Substitutions at the Face of a Helical Minibinder for DsrE

The target is the sulfur reduction protein DsrE from an unclassified member of the Nitrospirota, and the binder is a 72-residue helical minibinder.

Target sequence: MKHVVVAIRSSPLTTTRVHEGFRMALGLTLSNHQVTVAYTGDGAGAALALDGETVQRPGLADSLDLFEACKIREIVEREALLPAQRDGVRRQVQPVDRAGLLDLFAQADVVIPW

Starting binder sequence: GIEELEKLAEKLANYLGKTVSPNAKRVIREALKKFKKDEKKARRMIREILELVIEIVPEEEKEKYREIKKLF

Backbone model:
Amino acid sequence: MKHVVVAIRSSPLTTTRVHEGFRMALGLTLSNHQVTVAYTGDGAGAALALDGETVQRPGLADSLDLFEACKIREIVEREALLPAQRDGVRRQVQPVDRAGLLDLFAQADVVIPW
Amino acid sequence: GIEELEKLAEKLANYLGKTVSPNAKRVIREALKKFKKDEKKARRMIREILELVIEIVPEEEKEKYREIKKLF
């Protein structure tokens, strides 16, 4: 068992990579690893509540629904959130400042930028 | 029905715990628990878990898990 951080750096509005990152986090869990998903930089938008326009692929919402079952920890870089985004962060996502992100990355066995 | 799904999912969880990982067993059980009031969604989530299992197992085992997925 390893602790793996999947660092989501791309917005769900501009790419399909976010869903691919979620599937990777789920697969790593099934491979008996402990996974944290960290929304950083432009990826902070993926920490927001989904709506019809941000969920263009049928599986994105389903993947998120499995995070609790997988005990996947979700965090978002506090400094990456725009003022308009701060009230829209999903309840299960924990904001963390950059010092906390450094600690998270330093403690992880693997950090996968996505 | 939901009773049939629960029985089948428990068999699946035990099997995946032996063939894939202890986490895979737990994930099936927790998904069933979370979605037990919505049989269609529970089945869909279990199929999604199995698609992920198919991606991570060796090539020679994938067809077996594809057949298992068809049961849900």

The structures and the binding effects described here are all computed, not measured; they are plausible, but they remain predictions.

The starting design is the first running best, and the first step makes the substitution I49M in helix 3 of the binder. It is a poorer predicted binder than the starting design, so I49 stays. I49 rests against the target's L30 and L66, whereas M49 keeps only L66. Both side chains are hydrophobic, so the likely cost is the lost contact with L30, which the more flexible methionine does not recover.

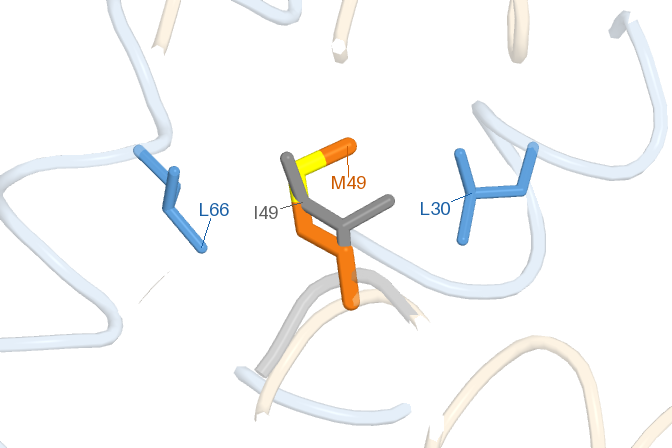
Binder substitution I49M, with the old side chain in gray, the new one in orange, and target residues L30 and L66 in blue. Only one of the repeated predictions is pictured each time, with dashes for its possible hydrogen bonds; some don't hold up in repeat predictions, and the text doesn't count them.

The next step is F35M, in helix 2 of the binder. Computed binding goes down, and F35 is retained. The phenylalanine lies against the target's D65, but M35 finds no steady partner there. Nearby, the binder's K34 loses its hydrogen bond to the backbone of D65, and M45 shifts from D62 to D65. The broad aromatic ring probably helps to keep this corner in order.

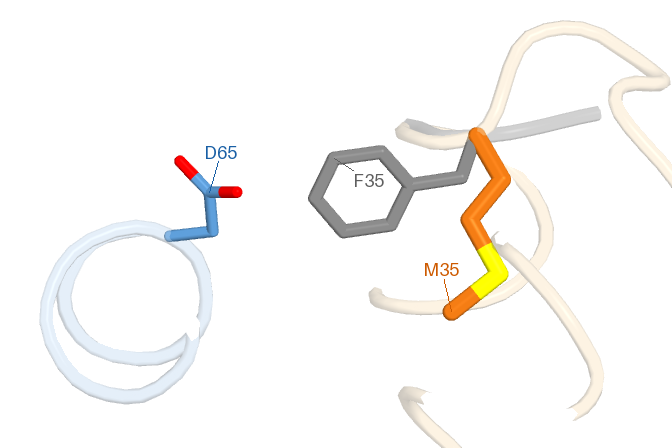
Binder substitution F35M beside target residue D65.

V27H follows, also in helix 2. It is predicted to weaken binding greatly, and V27 remains in the running best. The valine sits against the target's L30 and C70. H27 still touches both, and adds T29 through contact and a hydrogen bond, yet the binder's N23 loses its touch on T29 and its hydrogen bonds to N32 and the backbone of H33. A larger, polar ring seems a poor fit for this largely hydrophobic spot.

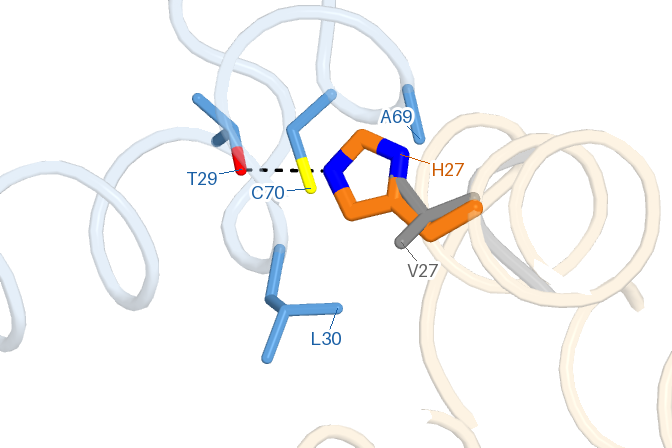
Binder substitution V27H near target residues T29, L30, A69 and C70.

The next step combines P22S at the start of helix 2 with R44H and L52Y in helix 3. The triple variant is far less likely to bind, by the model, and none of it is kept. Before the change, P22 grazes the target's N32, R44 pairs with the acidic D62, and L52 fills a space between R23, L26 and L30. Afterward the model gives no reliable placement for these residues, so the new contacts cannot be read, nor the loss assigned to any one substitution.

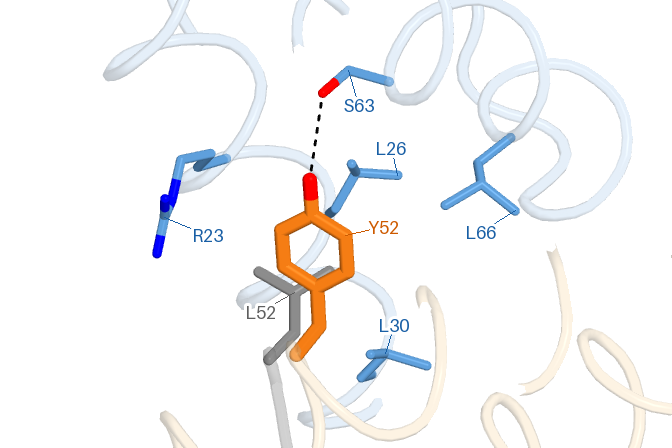
Binder substitution L52Y near target residues R23, L26, L30, S63 and L66.

E30G, in helix 2, removes a whole side chain. Predicted binding is essentially unchanged, and the running best keeps E30. The glutamate rests on the target's A69, while G30 makes only slight contact with it. A small, uncharged alanine offers a glutamate no charge to pair with, which may be why so little is lost.

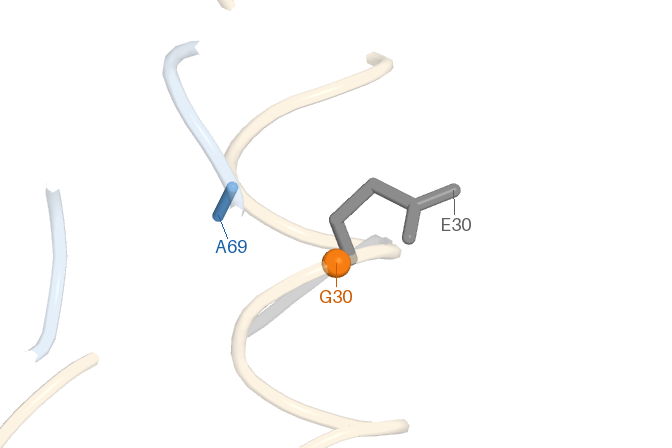
Binder substitution E30G beside target residue A69.

S21Q changes the loop just before helix 2. The variant is a much poorer predicted binder, and S21 stays. The serine's side chain hydrogen-bonds to the backbone of the target's L30 and touches N32. With glutamine the model reaches no dependable arrangement, so its contacts remain unknown. Glutamine is also polar, which suggests that its greater size is the trouble.

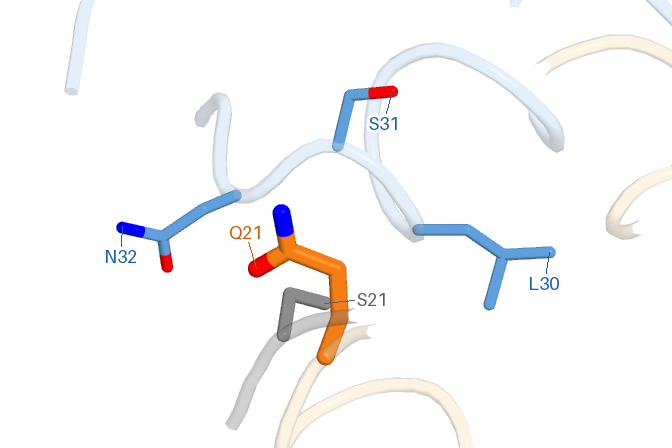
Binder substitution S21Q near target residues L30, S31 and N32.

M45N is a single substitution in helix 3. It is predicted to destabilize the complex strongly, and M45 is kept. The methionine lies across the target's D62 and L66; the shorter N45 reaches only L66. Asparagine is polar as well as short, so it is probably a weak partner for the leucine that remains.

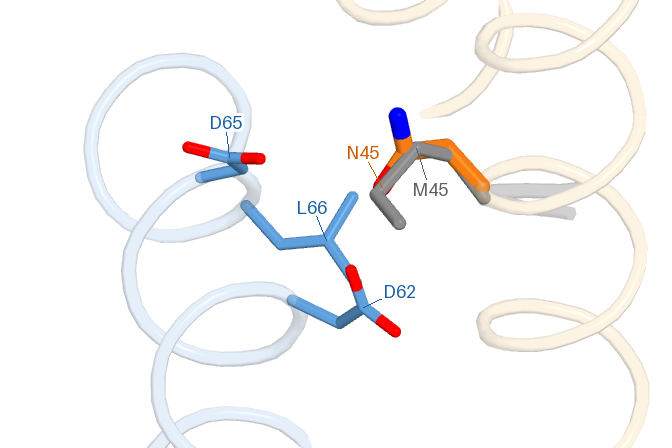
Binder substitution M45N near target residues D62, D65 and L66.

R26L, in helix 2, trades a charged side chain for a hydrophobic one. Computed binding stays about level, and R26 is retained. The arginine hydrogen-bonds to the backbone of the target's A69 and lies along K71, whose charge is also positive. L26 makes no steady contact, while the binder's N23 loses T29 and K34 gains a touch on E68. Relief from the like charges may offset the lost hydrogen bond.

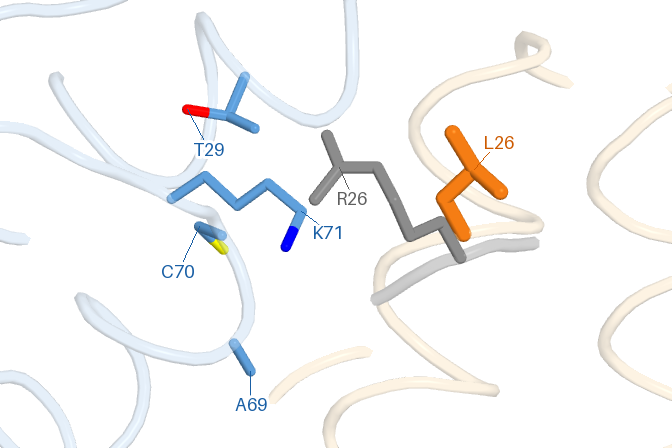
Binder substitution R26L near target residues T29, A69, C70 and K71.

Three substitutions come together next: V27I in helix 2, with E48R and I56V in helix 3. Together they make a far poorer predicted binder, and the running best is left as it was. I27 keeps the contacts of V27 with the target's L30 and C70 and adds T29. R48 gives up the salt bridge between E48 and R23 for one with D62, and V56 loses the hold of I56 on L30. The binder's I49 also lets go of L30. Weaker hydrophobic contact with L30 may contribute, but the three effects cannot be separated.

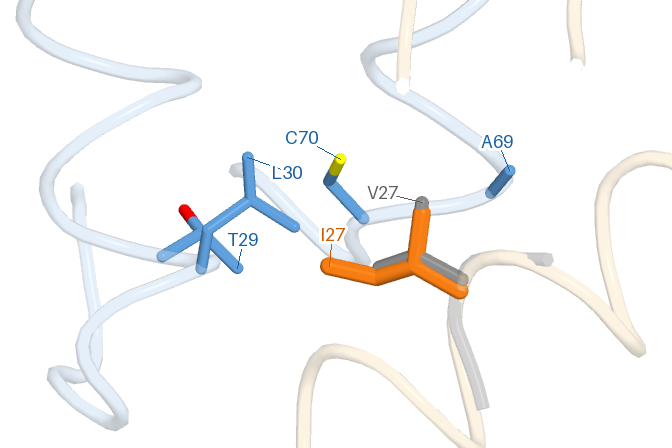
Binder substitution V27I near target residues T29, L30, A69 and C70.

The next step joins N23Q and L32F, both in helix 2, with P58S in a loop. The combination is a better predicted binder, and all three substitutions are carried forward. Q23 keeps the side-chain hydrogen bonds to the backbone of the target's T29 and H33, its own backbone hydrogen bond to N32, and contact with N32; it gives up the touch on T29 and a further hydrogen bond to N32. Positions 32 and 58 meet no target residue before or after, so the contacts do not explain the gain.

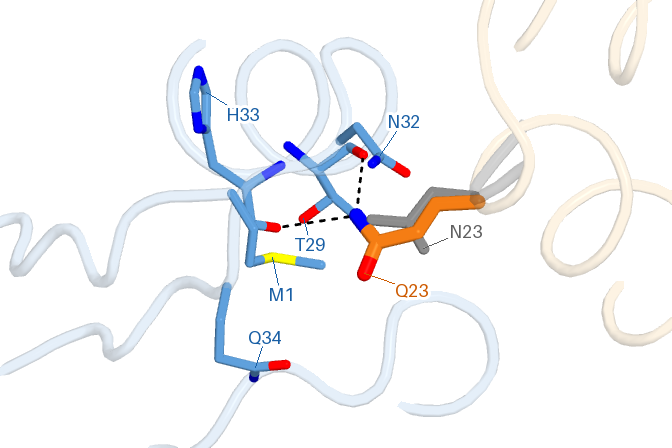
Binder substitution N23Q near target residues M1, T29, N32, H33 and Q34.

S21N in the loop, V27A in helix 2 and E51P in helix 3 are then tried together. This variant is far less likely to bind, by the model, so S21, V27 and E51 remain. S21 and V27 hold the contacts already described, and E51 only brushes the target's R23. The model gives no trustworthy placement for the new residues. Proline commonly disrupts a helix, which makes E51P a plausible contributor, though the step does not isolate it.

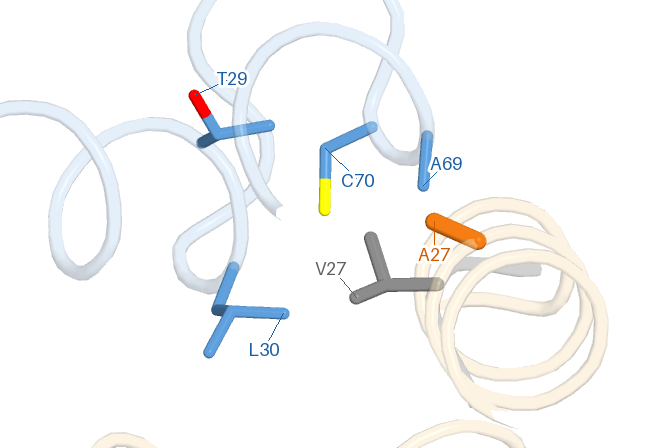
Binder substitution V27A near target residues T29, L30, A69 and C70.

Another triple pairs E30K in helix 2 with R44I and E51I in helix 3. It is predicted to weaken binding severely, and nothing is carried forward. K30 still rests on the target's A69 but now lies near K71, another positive charge. I44 loses the salt bridge of R44 with D62, although the binder's K41 picks up D62 instead; I51 grazes R23 much as E51 does. R26 also loses its contacts with A69 and K71. Poorer charge matching is a likely factor, shared among the substitutions.

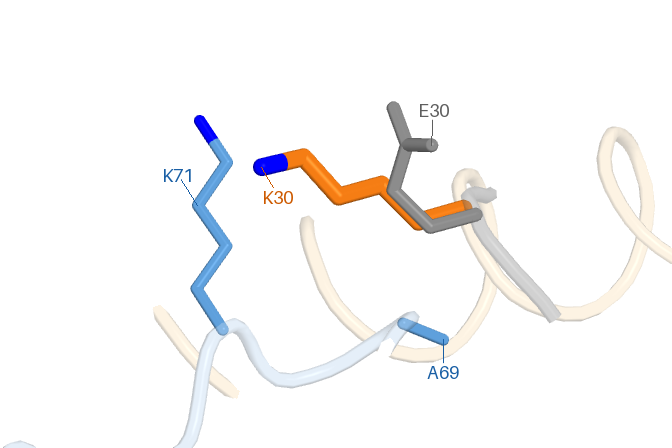
Binder substitution E30K near target residues A69 and K71.

Q23N restores the starting residue at position 23 while leaving F32 and S58 in place. Predicted binding hardly moves, and Q23 stays. N23 makes the same hydrogen bonds to the backbone of the target's T29 and H33, keeps its backbone hydrogen bond to N32, and regains contact with T29. Both side chains end in the same amide group, which fits their near equivalence. It also suggests that N23Q alone does not account for the earlier gain.

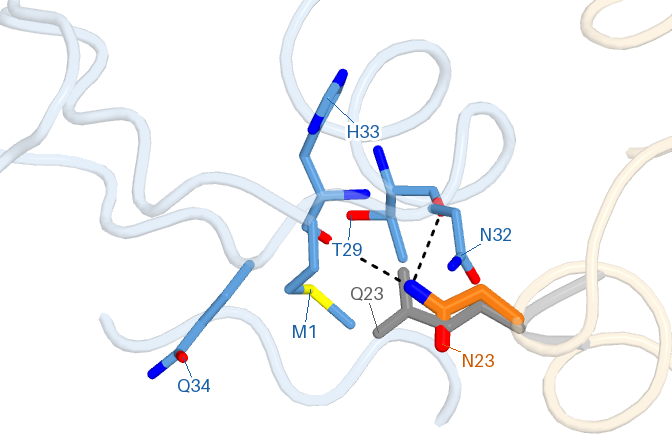
Binder substitution Q23N near target residues M1, T29, N32, H33 and Q34.

K34H, in helix 2, is a far poorer predicted binder, and K34 is kept. The lysine hydrogen-bonds to the backbone of the target's D65 and forms a salt bridge with E68. H34 only lies against E68. Histidine is shorter and less reliably charged than lysine, so it probably answers this acidic patch less well.

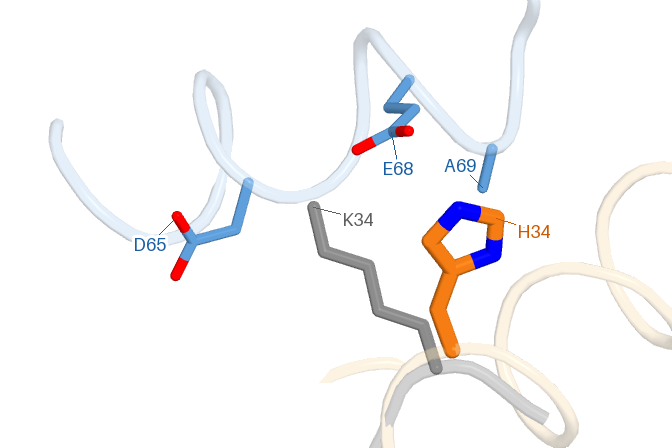
Binder substitution K34H near target residues D65, E68 and A69.

E48Y replaces an acidic side chain in helix 3 with an aromatic one. It is predicted to strengthen binding, and Y48 joins the running best. E48 forms a salt bridge with the target's R23 and touches L66. Y48 gives up that salt bridge but hydrogen-bonds to R23 and S63 and spreads over L26, D62, S63 and L66. A large ring with a hydroxyl group can serve both the hydrophobic and the polar neighbors here, which probably outweighs the lost charge pair.

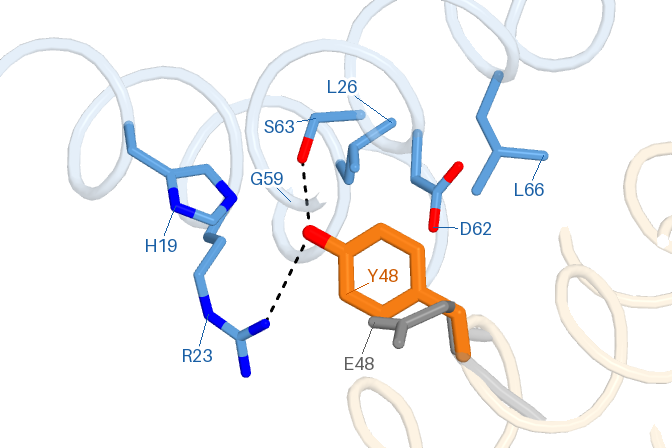
Binder substitution E48Y near target residues H19, R23, L26, G59, D62, S63 and L66.

R26D in helix 2 is next combined with R44S and E55I in helix 3. Computed binding falls a long way, and all three positions revert. D26 has no steady contact, S44 loses the salt bridge with the target's D62, and I55 loses the one with R23, keeping only a faint touch. The binder's K41 gains a salt bridge with D62, evidently not enough to compensate. Lost charge pairing is the likeliest reason, though the shares of the three substitutions stay unknown.

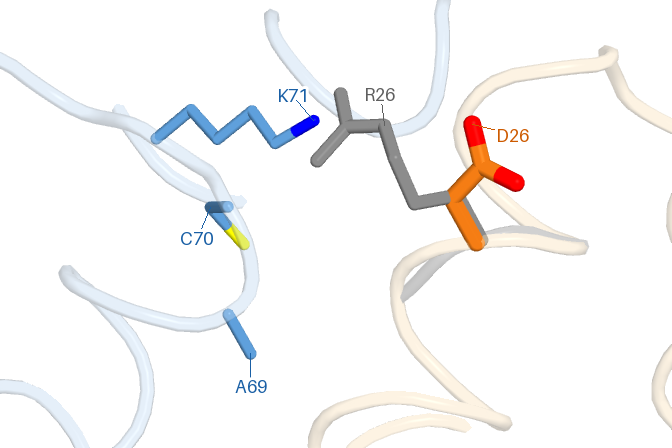
Binder substitution R26D near target residues A69, C70 and K71.

V53I adds a little hydrophobic bulk in helix 3. The prediction is about even with the running best, and V53 is retained. Both valine and isoleucine only skim the target's L30, so the extra size appears to find nothing new to hold.

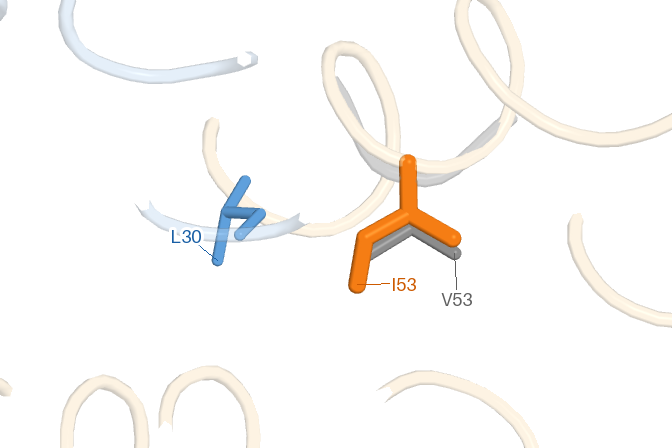
Binder substitution V53I beside target residue L30.

L71E lies in helix 4, near the end of the chain. It is a better predicted binder, and E71 is carried forward. Neither L71 nor E71 has a steady contact with the target, so the interface does not explain the gain. An effect on the binder itself is possible, but the contacts cannot show it.

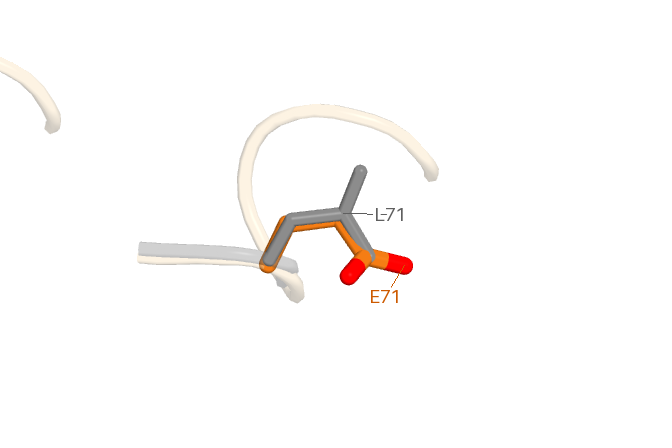
Binder substitution L71E, with no target residue close enough to be drawn.

Y48F, L52F and E55R are then made together in helix 3. The result is predicted to destabilize the complex greatly, and Y48, L52 and E55 all stay. F48 has no hydroxyl group, loses the hydrogen bond to the target's S63, and keeps only L26 of the tyrosine's contacts. F52 holds L30 but not R23 or L26. R55 replaces a salt bridge with R23 by a meeting of like charges. That clash of charge probably hurts, but its share cannot be isolated.

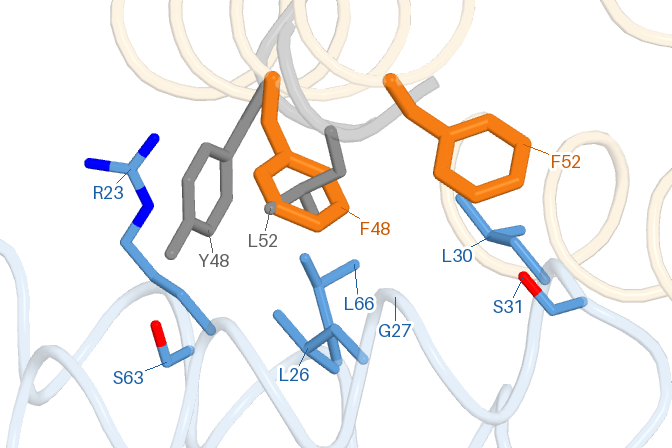
Binder substitutions Y48F and L52F near target residues R23, L26, G27, L30, S31, S63 and L66.

The overall best design is therefore the starting binder with N23Q, L32F, E48Y, P58S and L71E. It is a far better predicted binder than the starting design.

Final binder sequence: GIEELEKLAEKLANYLGKTVSPQAKRVIREAFKKFKKDEKKARRMIRYILELVIEIVSEEEKEKYREIKKEF

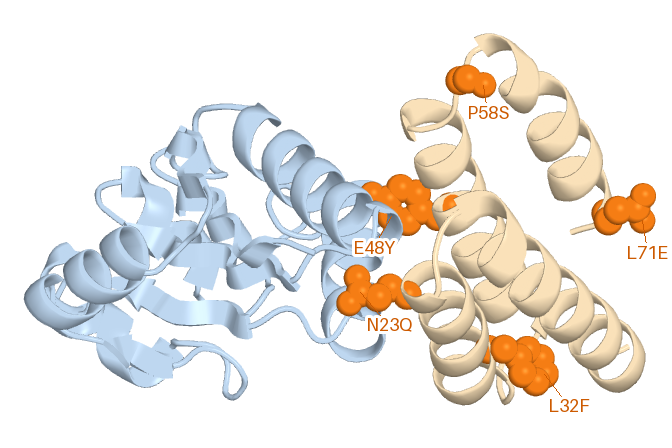
The whole final complex, with the target in pale blue, the binder in pale orange, and the side chains that differ from the start as orange spheres.

For this target, the predictions favor a binder that meets a hydrophobic strip edged with charge. Around the target's L26, L30, L66 and C70, they favor a compact hydrophobic residue at V27 and the native isoleucine at I49, with M45 reaching D62 and L66. Histidine at 27, methionine at 49 and asparagine at 45 each fare worse alone. L52 and I56 also serve this strip, but they change only in combinations, so their separate worth is less certain. F35 favors an aromatic ring beside D65.

Position 48 favors tyrosine over glutamate, since it joins a broad surface to hydrogen bonding; whether phenylalanine alone would fail there is untested. At the polar edge, S21 favors a small side chain that can hydrogen-bond to the backbone of L30, and position 23 accepts either asparagine or glutamine.

Charge should complement the target. K34 suits the acidic D65 and E68, and histidine is a poor substitute. R44 facing D62 and E55 facing R23 look useful, though their losses are seen only alongside other substitutions, and K41, which pairs with D65, is never varied. Positive charge near K71 or R23 is best avoided where nothing offsets it, a lesson that also rests on combinations. R26 and E30 look more forgiving, as R26L and E30G each cost little, and V53 tolerates isoleucine. Finally, the gains that come with L32F, P58S and L71E lie away from the interface; they are worth keeping by prediction, but their cause remains open.